# A helical minibinder on a strand-and-loop surface of acyl-CoA thioesterase

The binder covers a largely hydrophobic surface of an acyl-CoA thioesterase from Gammaproteobacteria, where β-strands meet their adjoining loops. Aliphatic side chains, a methionine and a phenylalanine lie among charged residues and backbone groups available for hydrogen bonding. All structures here are computed, and every binding outcome is inferred from them rather than measured.

Target sequence: MAKSKSLLTSHTIEVEVPFFDTDPMGITWHGNYVKYFELVRCALLEKIGYGYRDMANSGFSWPIVDMRVKYVKSSTFFQKINVQATIVEYENRLKIEYRITDKETAVTITKGFTIQVAVDIESGEMCFCSPSILIEKLQP

Starting minibinder, 68 residues: GSLELIRFQYRIFQDLQRRYPGELSEEDKRAVQELIVELRGTSDPRRFPREARRAARELIEERLRARR

This is the structural model for those sequences.
């Protein structure tokens, strides 16, 4: 089944890298980019009306089953970065792509993706088709 | 299902979809899921991953042959 690009939804947040997110050299520790992915993912899901509380209320959990992070360029404390998340697949799995750029220069710092699948909370079974409540939120 | 089982199932389905692109029906996927759950309950835990992968592949190959 071909993915429809007309169904993509995205959101961007600004993050100022806090001092405590950096190593002794002042460089953002690589694990914190995953934290920034989570921040924008939560904001994007809230924007479409299907945040994590809504997910639980609908009877589904959404574990991450796969992730990739590509480190292109470092960032430092107090640097302002734009963190963008885009839903690129949602019908059978929730795949979200991320791009982090420097706010001033637009240079790419980090990019990657996460993949989540719906799990029925009562049965514990993985769903092969995303629940209709997600599909409905993302249809035009 | 435990999170480990969910991630294991996901990996099996991705591998099957890669090997048999465009050929798996929803019924095929459900049959594989039922098989994995059954084997988890009856197999030696140390052998389960290999047995599950083999059984899932054999099940799909049999179902595809039956549709010719």
């Amino acid at each position: 089944m071909a993915k429809s690009k007309s169904l993509l939804t995205s959101h961007t947040i600004e993050v100022e890298v806090p001092f405590f997110d950096t190593d002794p050299m002042g460089i953002t520790w690589h694990g914190n980019y995953v934290k920034y992915f989570e921040l924008v993912r939560c904001a994007l899901l809230e924007k479409i009306g299907y945040g994590y509380r809504d997910m639980a209320n609908s009877g589904f959990s959404w574990p991450i089953v796969d992730m990739r992070v590509k480190y292109v360029k470092s960032s430092t404390f107090f640097q302002k970065i734009n963190v963008q998340a885009t839903i690129v697949e949602y019908e059978n799995r929730l795949k979200i792509e991320y791009r982090i750029t420097d706010k001033e220069t637009a240079v790419t710092i980090t990019k990657g993706f996460t993949i989540q699948v719906a799990v029925d909370i009562e049965s514990g079974e993985m769903c092969f088709c995303s629940p209709s409540i997600l599909i409905e939120k993302l249809q035009p | 299902g435990s999170l480990e089982l969910i991630r294991f199932q996901y990996r099996i389905f991705q591998d099957l979809q890669r090997r048999y692109p465009g050929e798996l029906s929803e019924e095929d996927k459900r049959a594989v899921q039922e098989l994995i759950v059954e084997l988890r309950g009856t197999s030696d835990p140390r052998r389960f991953p290999r047995e599950a992968r083999r059984a899932a592949r054999e099940l799909i190959e049999e179902r595809l042959r039956a549709r010719r």

On helix 1 of the starting binder, L3 rests on target P63, and I6 on target V119 and M126. Binder R7 lies against target V65 and hydrogen-bonds to the backbone of I64. Binder Y10 sits among target V65, R93, I115 and V117, and both it and binder Q14 hydrogen-bond to R93. Binder F13 covers target M126 and F128. From helix 2, K29 and Q33 also reach target F128, and Q33 hydrogen-bonds to the backbone of target M126.

Each step applies one or more swaps to the working design, meaning the best design so far, and is judged against it.

## The faces of helices 1 and 2

Step 1. The I6L+E26T pair is predicted to compromise affinity for the target. Before the swaps, binder I6 sits against target V119 and M126, while E26 on helix 2 only grazes target F128 and C129. The variant cannot be placed on the target with confidence. Leucine is as hydrophobic as isoleucine but branches differently, so shape may matter at position 6, although E26T could also be responsible. Neither swap is kept.

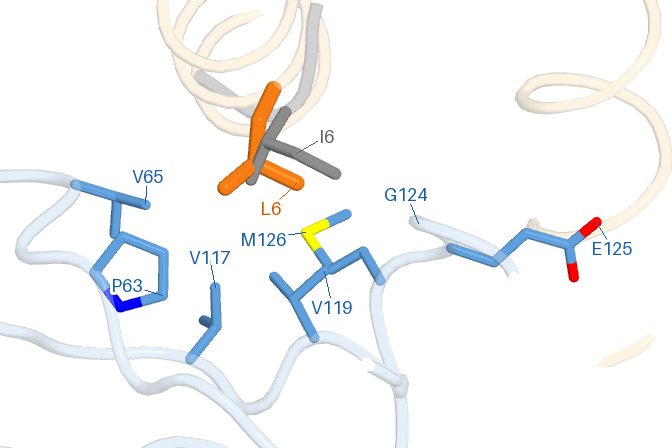
Close-up of I6L, with the old side chain gray, the new one orange, and target residues including V119 and M126 blue. Only one of the repeated predictions is pictured each time, with dashes for its possible hydrogen bonds; some don't hold up in repeat predictions, and the text doesn't count them.

Step 2. The thing to know about Q14E+V37R is that it leaves the predicted interaction with the target about as strong as before. Binder E14 replaces a hydrogen bond to target R93 with a salt bridge, but brings its negative charge close to target D66. Binder position 37, previously without a steady contact, forms a salt bridge to target E125, and binder Q33 gains a hydrogen bond to the same residue. Repulsion from D66 may offset these gains. The working design is unchanged.

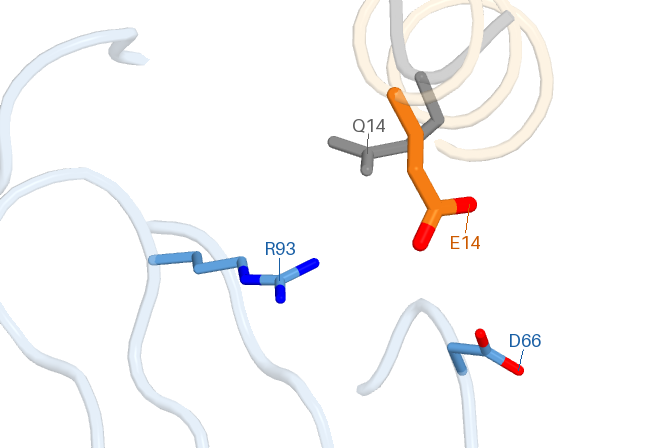
The Q14E swap with target D66 and R93.

Step 3. Applied to the working design, S2Q+S25T+Q33N is predicted to disfavor binding. Binder Q2 gains a hydrogen bond to the backbone of target G124, and loop position 25 has no steady contact before or after. Binder N33 only brushes target M126, losing the backbone hydrogen bond and the F128 contact that glutamine makes. Asparagine is one methylene shorter, so insufficient reach is a plausible cause, though the swap is not isolated. The set is discarded.

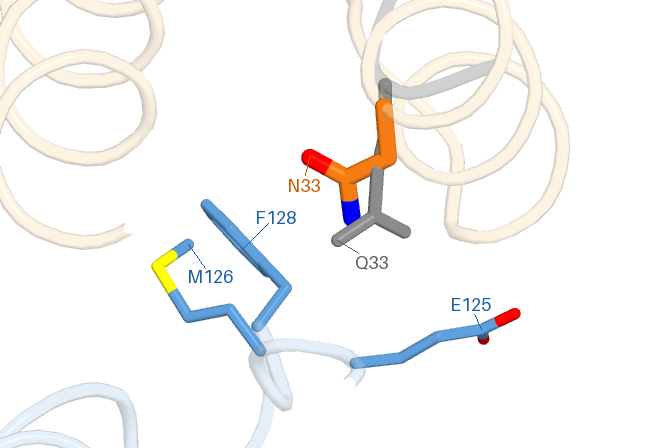
The Q33N swap with target E125, M126 and F128.

Step 4. The I6F+Y10N pair severely compromises predicted affinity. No reliable bound arrangement emerges. Asparagine is probably too small and polar to replace the ring of binder Y10 against target V65, R93, I115 and V117, while phenylalanine may crowd the space that binder I6 occupies beside target V119 and M126. Their separate effects are unknown, and both are dropped.

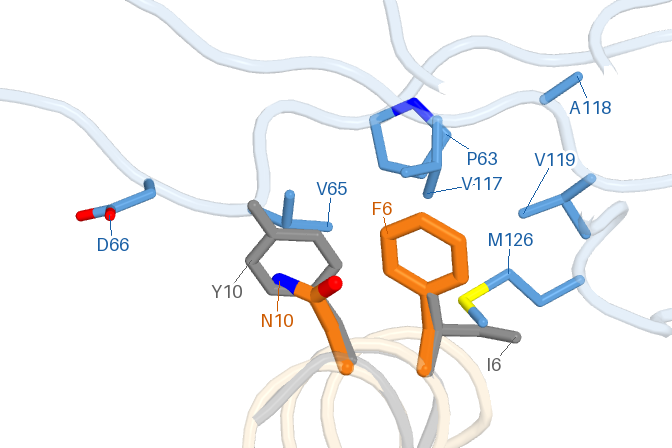
I6F+Y10N laid onto the earlier design's pose, with target residues including V65, V117, V119 and M126.

Step 5. The main point about R7I+F13W+Q33M is that it is expected to weaken the interaction. The variant's position on the target is uncertain. Isoleucine and methionine lack the polar ends with which binder R7 and Q33 can bond to the target backbone at I64 and M126, and tryptophan adds bulk over target M126 and F128. Any of these could contribute, and none is retained.

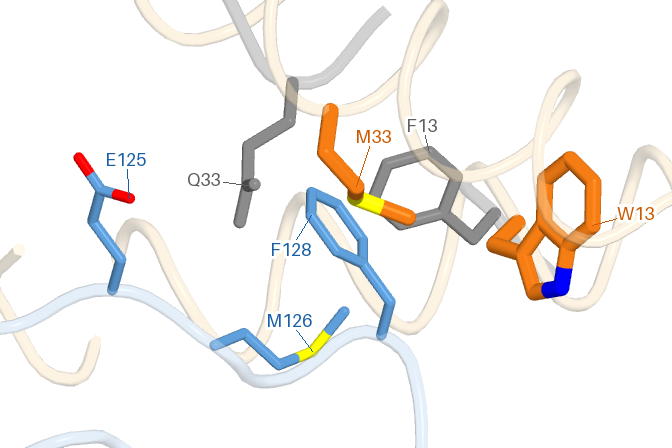
The Q33M and F13W swaps with target E125, M126 and F128.

## Helix 3, away from the contact face

Step 6. Introduced into the working design, F48A disfavors binding in the prediction. Binder F48, on helix 3, has no steady contact with the target, yet the alanine variant gives no dependable complex. Interface contacts do not explain this result. The large ring may help hold the binder's own fold together, and it stays.

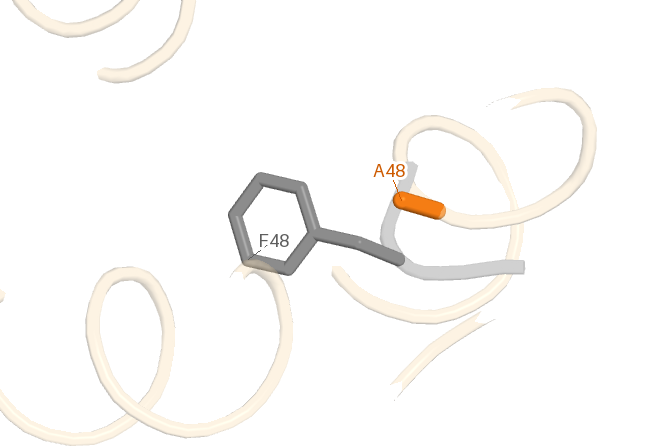
The F48A swap, with no target residue near enough to be drawn.

## Around target F128 and R93

Step 7. The Q9L+F13T+K29A combination boosts predicted affinity for the target. Binder L9 settles against target M126, which glutamine only skims. The smaller T13 gives up M126 in this model but keeps target F128, as does A29. Binder Q17 and E26 now also lie against F128, while Q33 trades that contact for one with target E125.

Leucine is a natural partner for methionine, and smaller side chains at positions 13 and 29 may let their neighbors approach F128. No single swap can take the credit, and all three enter the working design.

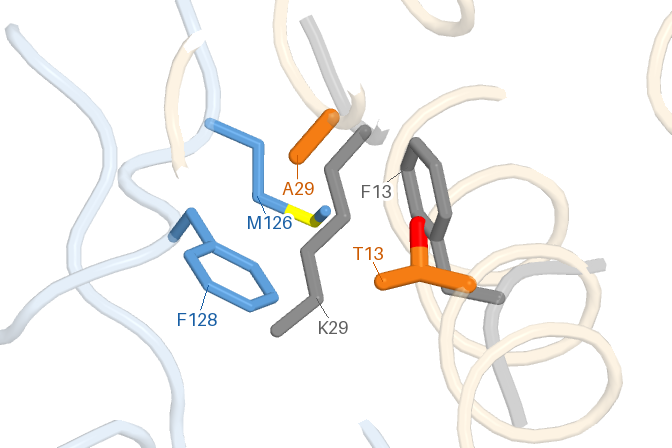
The F13T and K29A swaps with target M126 and F128.

Step 8. The thing to know about Y10F is that it weakens the modelled interaction. The binder's ring still meets target V65, R93, I115 and V117, but without the hydroxyl it no longer hydrogen-bonds to R93. The bond from binder Q14 to R93 also disappears. Since the packing survives this single swap, the result suggests that the hydroxyl contributes something the ring alone cannot. Tyrosine is retained.

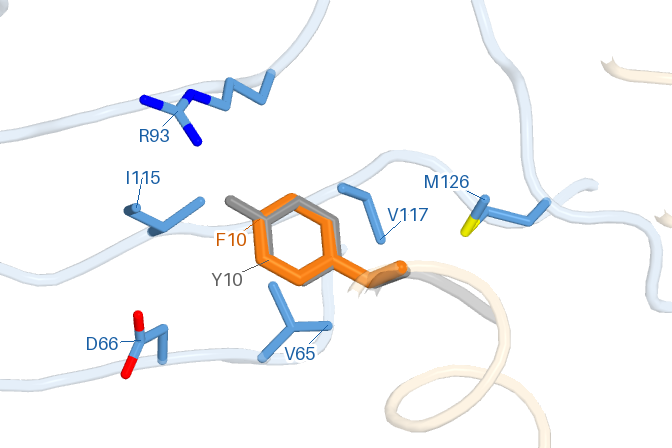
The Y10F swap with target residues including V65, R93, I115 and V117.

Step 9. Applied to the working design, Y10L+Q33Y is predicted to disfavor binding strongly. The variant has no trustworthy placement. Leucine removes both the flat ring of binder Y10 and its hydrogen bond to target R93. At binder position 33, a bulky tyrosine may fit poorly where glutamine lies along target E125 and M126 and bonds to the backbone. Either change could account for the loss, and both are set aside.

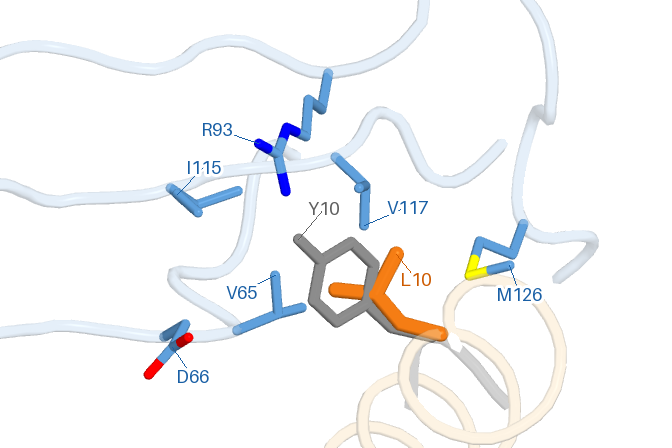
Y10L laid onto the earlier design's pose, with target residues including V65, R93, I115 and V117.

Step 10. The I6L+Y10W+T13S combination sharply compromises computed affinity. Again, no bound geometry can be assigned with confidence. Tryptophan is larger than binder Y10 and lacks its hydroxyl, leucine reshapes the contact with target V119 and M126, and serine removes a methyl group from a position facing target F128. The effects cannot be separated, but the result agrees with a preference for tyrosine at position 10. The working design stands.

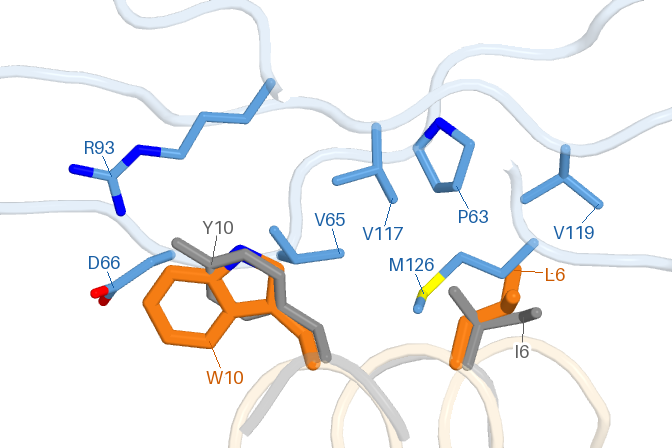
Y10W and I6L laid onto the earlier design's pose, with target residues including V65, R93, V119 and M126.

Step 11. The main point about Q17R is that it is predicted to strengthen the interaction. Binder Q17 simply rests against target F128. Arginine keeps that contact, extends to target N92 and hydrogen-bonds to the F128 backbone, while binder E26 gains contact with target C129. A long aliphatic stem ending in hydrogen-bond donors appears well suited to this site. The gain comes despite loss of the bond from binder Q14 to target R93, suggesting that this bond is dispensable. Q17R is carried forward.

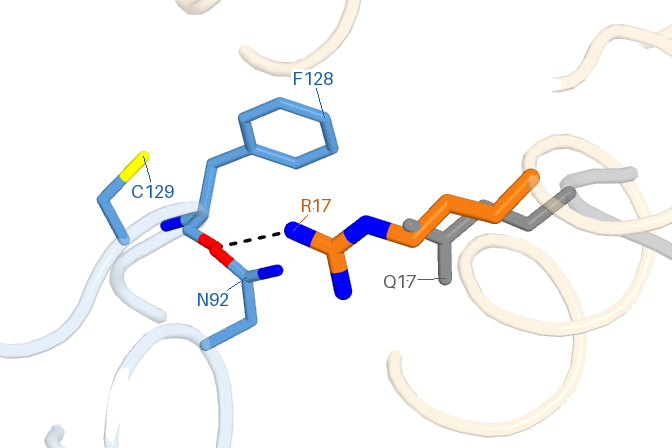
The Q17R swap with target N92, F128 and C129.

## Along the target loop from G124 to C129

Step 12. Made in the working design, L24T is expected to disfavor binding. Binder L24, in the loop between helices 1 and 2, has only a glancing contact with target F128, and threonine has no steady one. So small a change in contact explains little. Leucine may help enclose the F128 ring or support the binder's own loop, and it is kept.

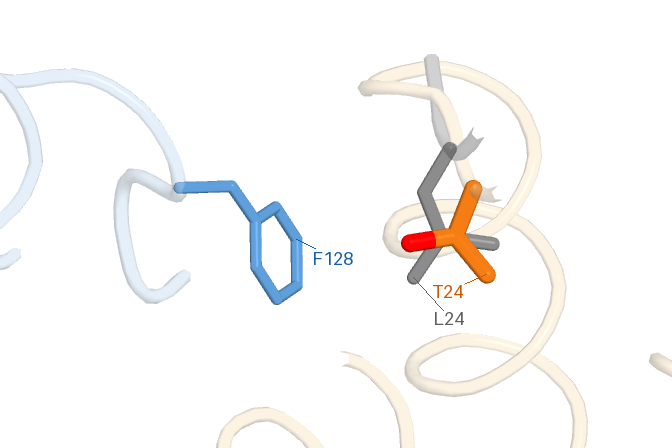
The L24T swap with target F128.

Step 13. The R30K swap largely spares predicted affinity. Binder R30 forms a salt bridge with target E125, whereas lysine only just reaches it. This suggests that the bridge contributes little, or that a nearby positive charge is sufficient. With no clear gain, R30 remains.

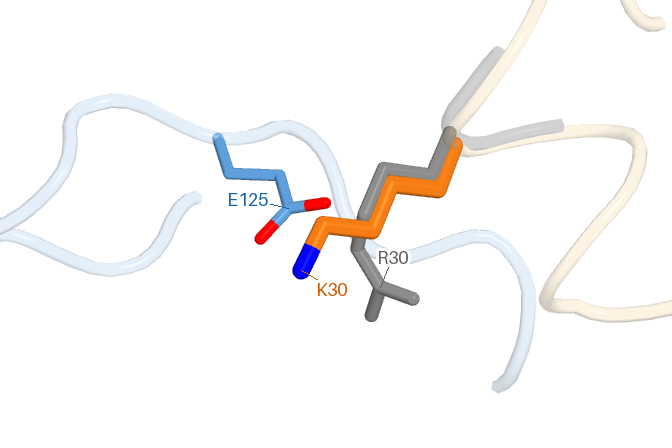
The R30K swap with target E125.

## Around target P63, G124 and M126

Step 14. The thing to know about L3E+L9R+Q33L is that it greatly weakens the predicted interaction. No convincing complex is obtained. Charged side chains replace the binder leucines that cover target P63 and M126, while leucine at position 33 cannot reproduce glutamine's hydrogen bond to the M126 backbone. Each is a plausible chemical mismatch, but their shares are unresolved. All are rejected.

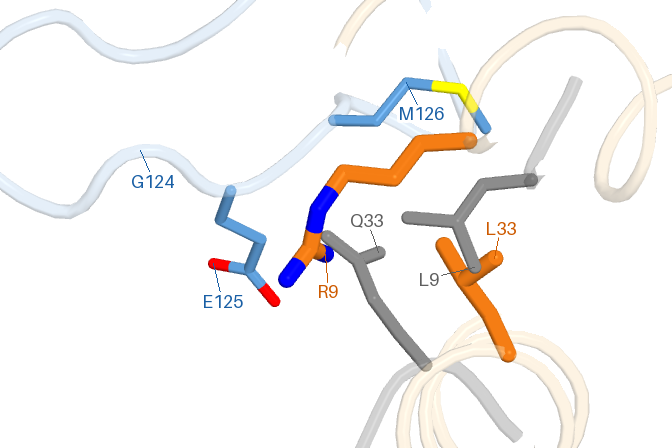
Q33L and L9R laid onto the earlier design's pose, with target G124, E125 and M126.

Step 15. Applied to the working design, I6S strongly disfavors modelled binding. Binder I6 nestles against target V119 and M126, and with serine there the binder can no longer be positioned reliably. This swap isolates position 6, and the likely explanation is that a small polar side chain leaves a hydrophobic space unfilled. Isoleucine stays.

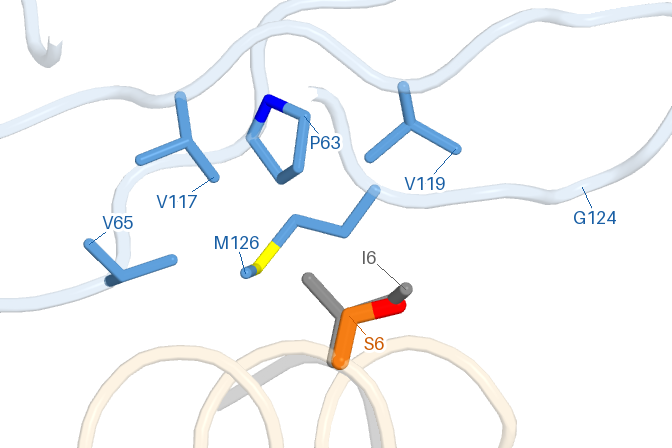
I6S laid onto the earlier design's pose, with target residues including V119 and M126.

Step 16. The L3Q swap leaves computed affinity about the same. Glutamine makes only light contact with target P63, on which leucine rests, and binder R7 loses its hydrogen bond to the backbone of target I64. Both changes are tolerated, which suggests that this part of the interface carries little load. The working design keeps L3.

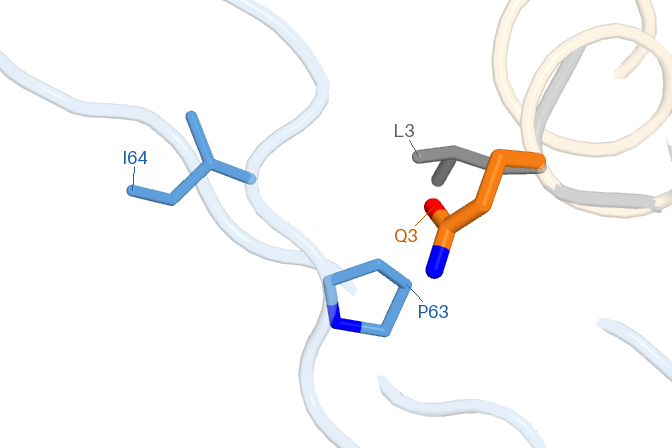
The L3Q swap with target P63 and I64.

Step 17. The main point about S2Q+V37R is that it strengthens the predicted interaction. Binder position 2 has no steady target contact before or after. Binder R37 reaches the backbone of target G124 with a hydrogen bond, where valine has no lasting contact, and binder E26 loses its contact with target C129.

The new bond is a plausible source of the gain, but neither swap is tested alone. V37R also appears in the neutral step 2 and S2Q in the unfavorable step 3, each with different contacts, so their value may depend on the surrounding sequence. Both are kept.

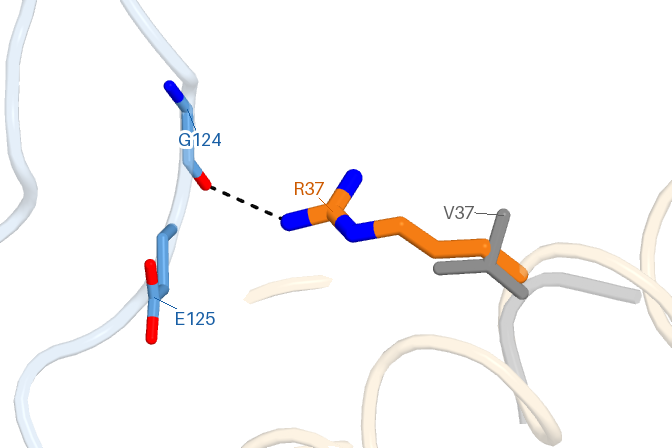
The V37R swap with target G124 and E125.

## The whole interface

The best design overall carries S2Q+Q9L+F13T+Q17R+K29A+V37R. It is predicted to bind far better than the starting design, and its interface is modelled with confidence.

Final sequence: GQLELIRFLYRITQDLRRRYPGELSEEDARAVQELIRELRGTSDPRRFPREARRAARELIEERLRARR

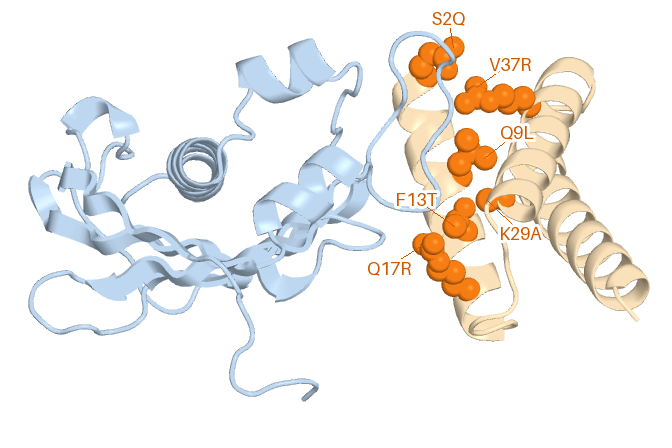
The final complex, with the target pale blue, the binder pale orange and the side chains that differ from the start as orange spheres.

The predictions favor a hydrophobic core of contacts on binder helix 1. Tyrosine at position 10 supplies both a ring for target V65, I115 and V117 and a hydroxyl for R93. Isoleucine at position 6 covers target V119 and M126. Every variant that alters either position fares worse. Leucine at position 9 extends the cover over M126, and is favored as part of a set with the small T13 and A29 beside target F128.

Around this core, the models favor long polar side chains that reach the backbone of the target loop: binder R17 to F128, Q33 to M126 and R37 to G124. The evidence is most direct for R17, which also hydrogen-bonds to target N92 in the final model, whereas positions 33 and 37 change only alongside other swaps. The binder is more permissive at position 3, which accepts glutamine, and position 30, which accepts lysine.

The predictions argue against a small polar residue at binder position 6 and against losing the hydroxyl at position 10. Less directly, they discourage a charge at position 9 and a shorter, nonpolar or aromatic replacement for Q33. They also favor keeping binder L24 and F48, whose replacement lowers predicted affinity even though they have little or no target contact in the designs where they are swapped.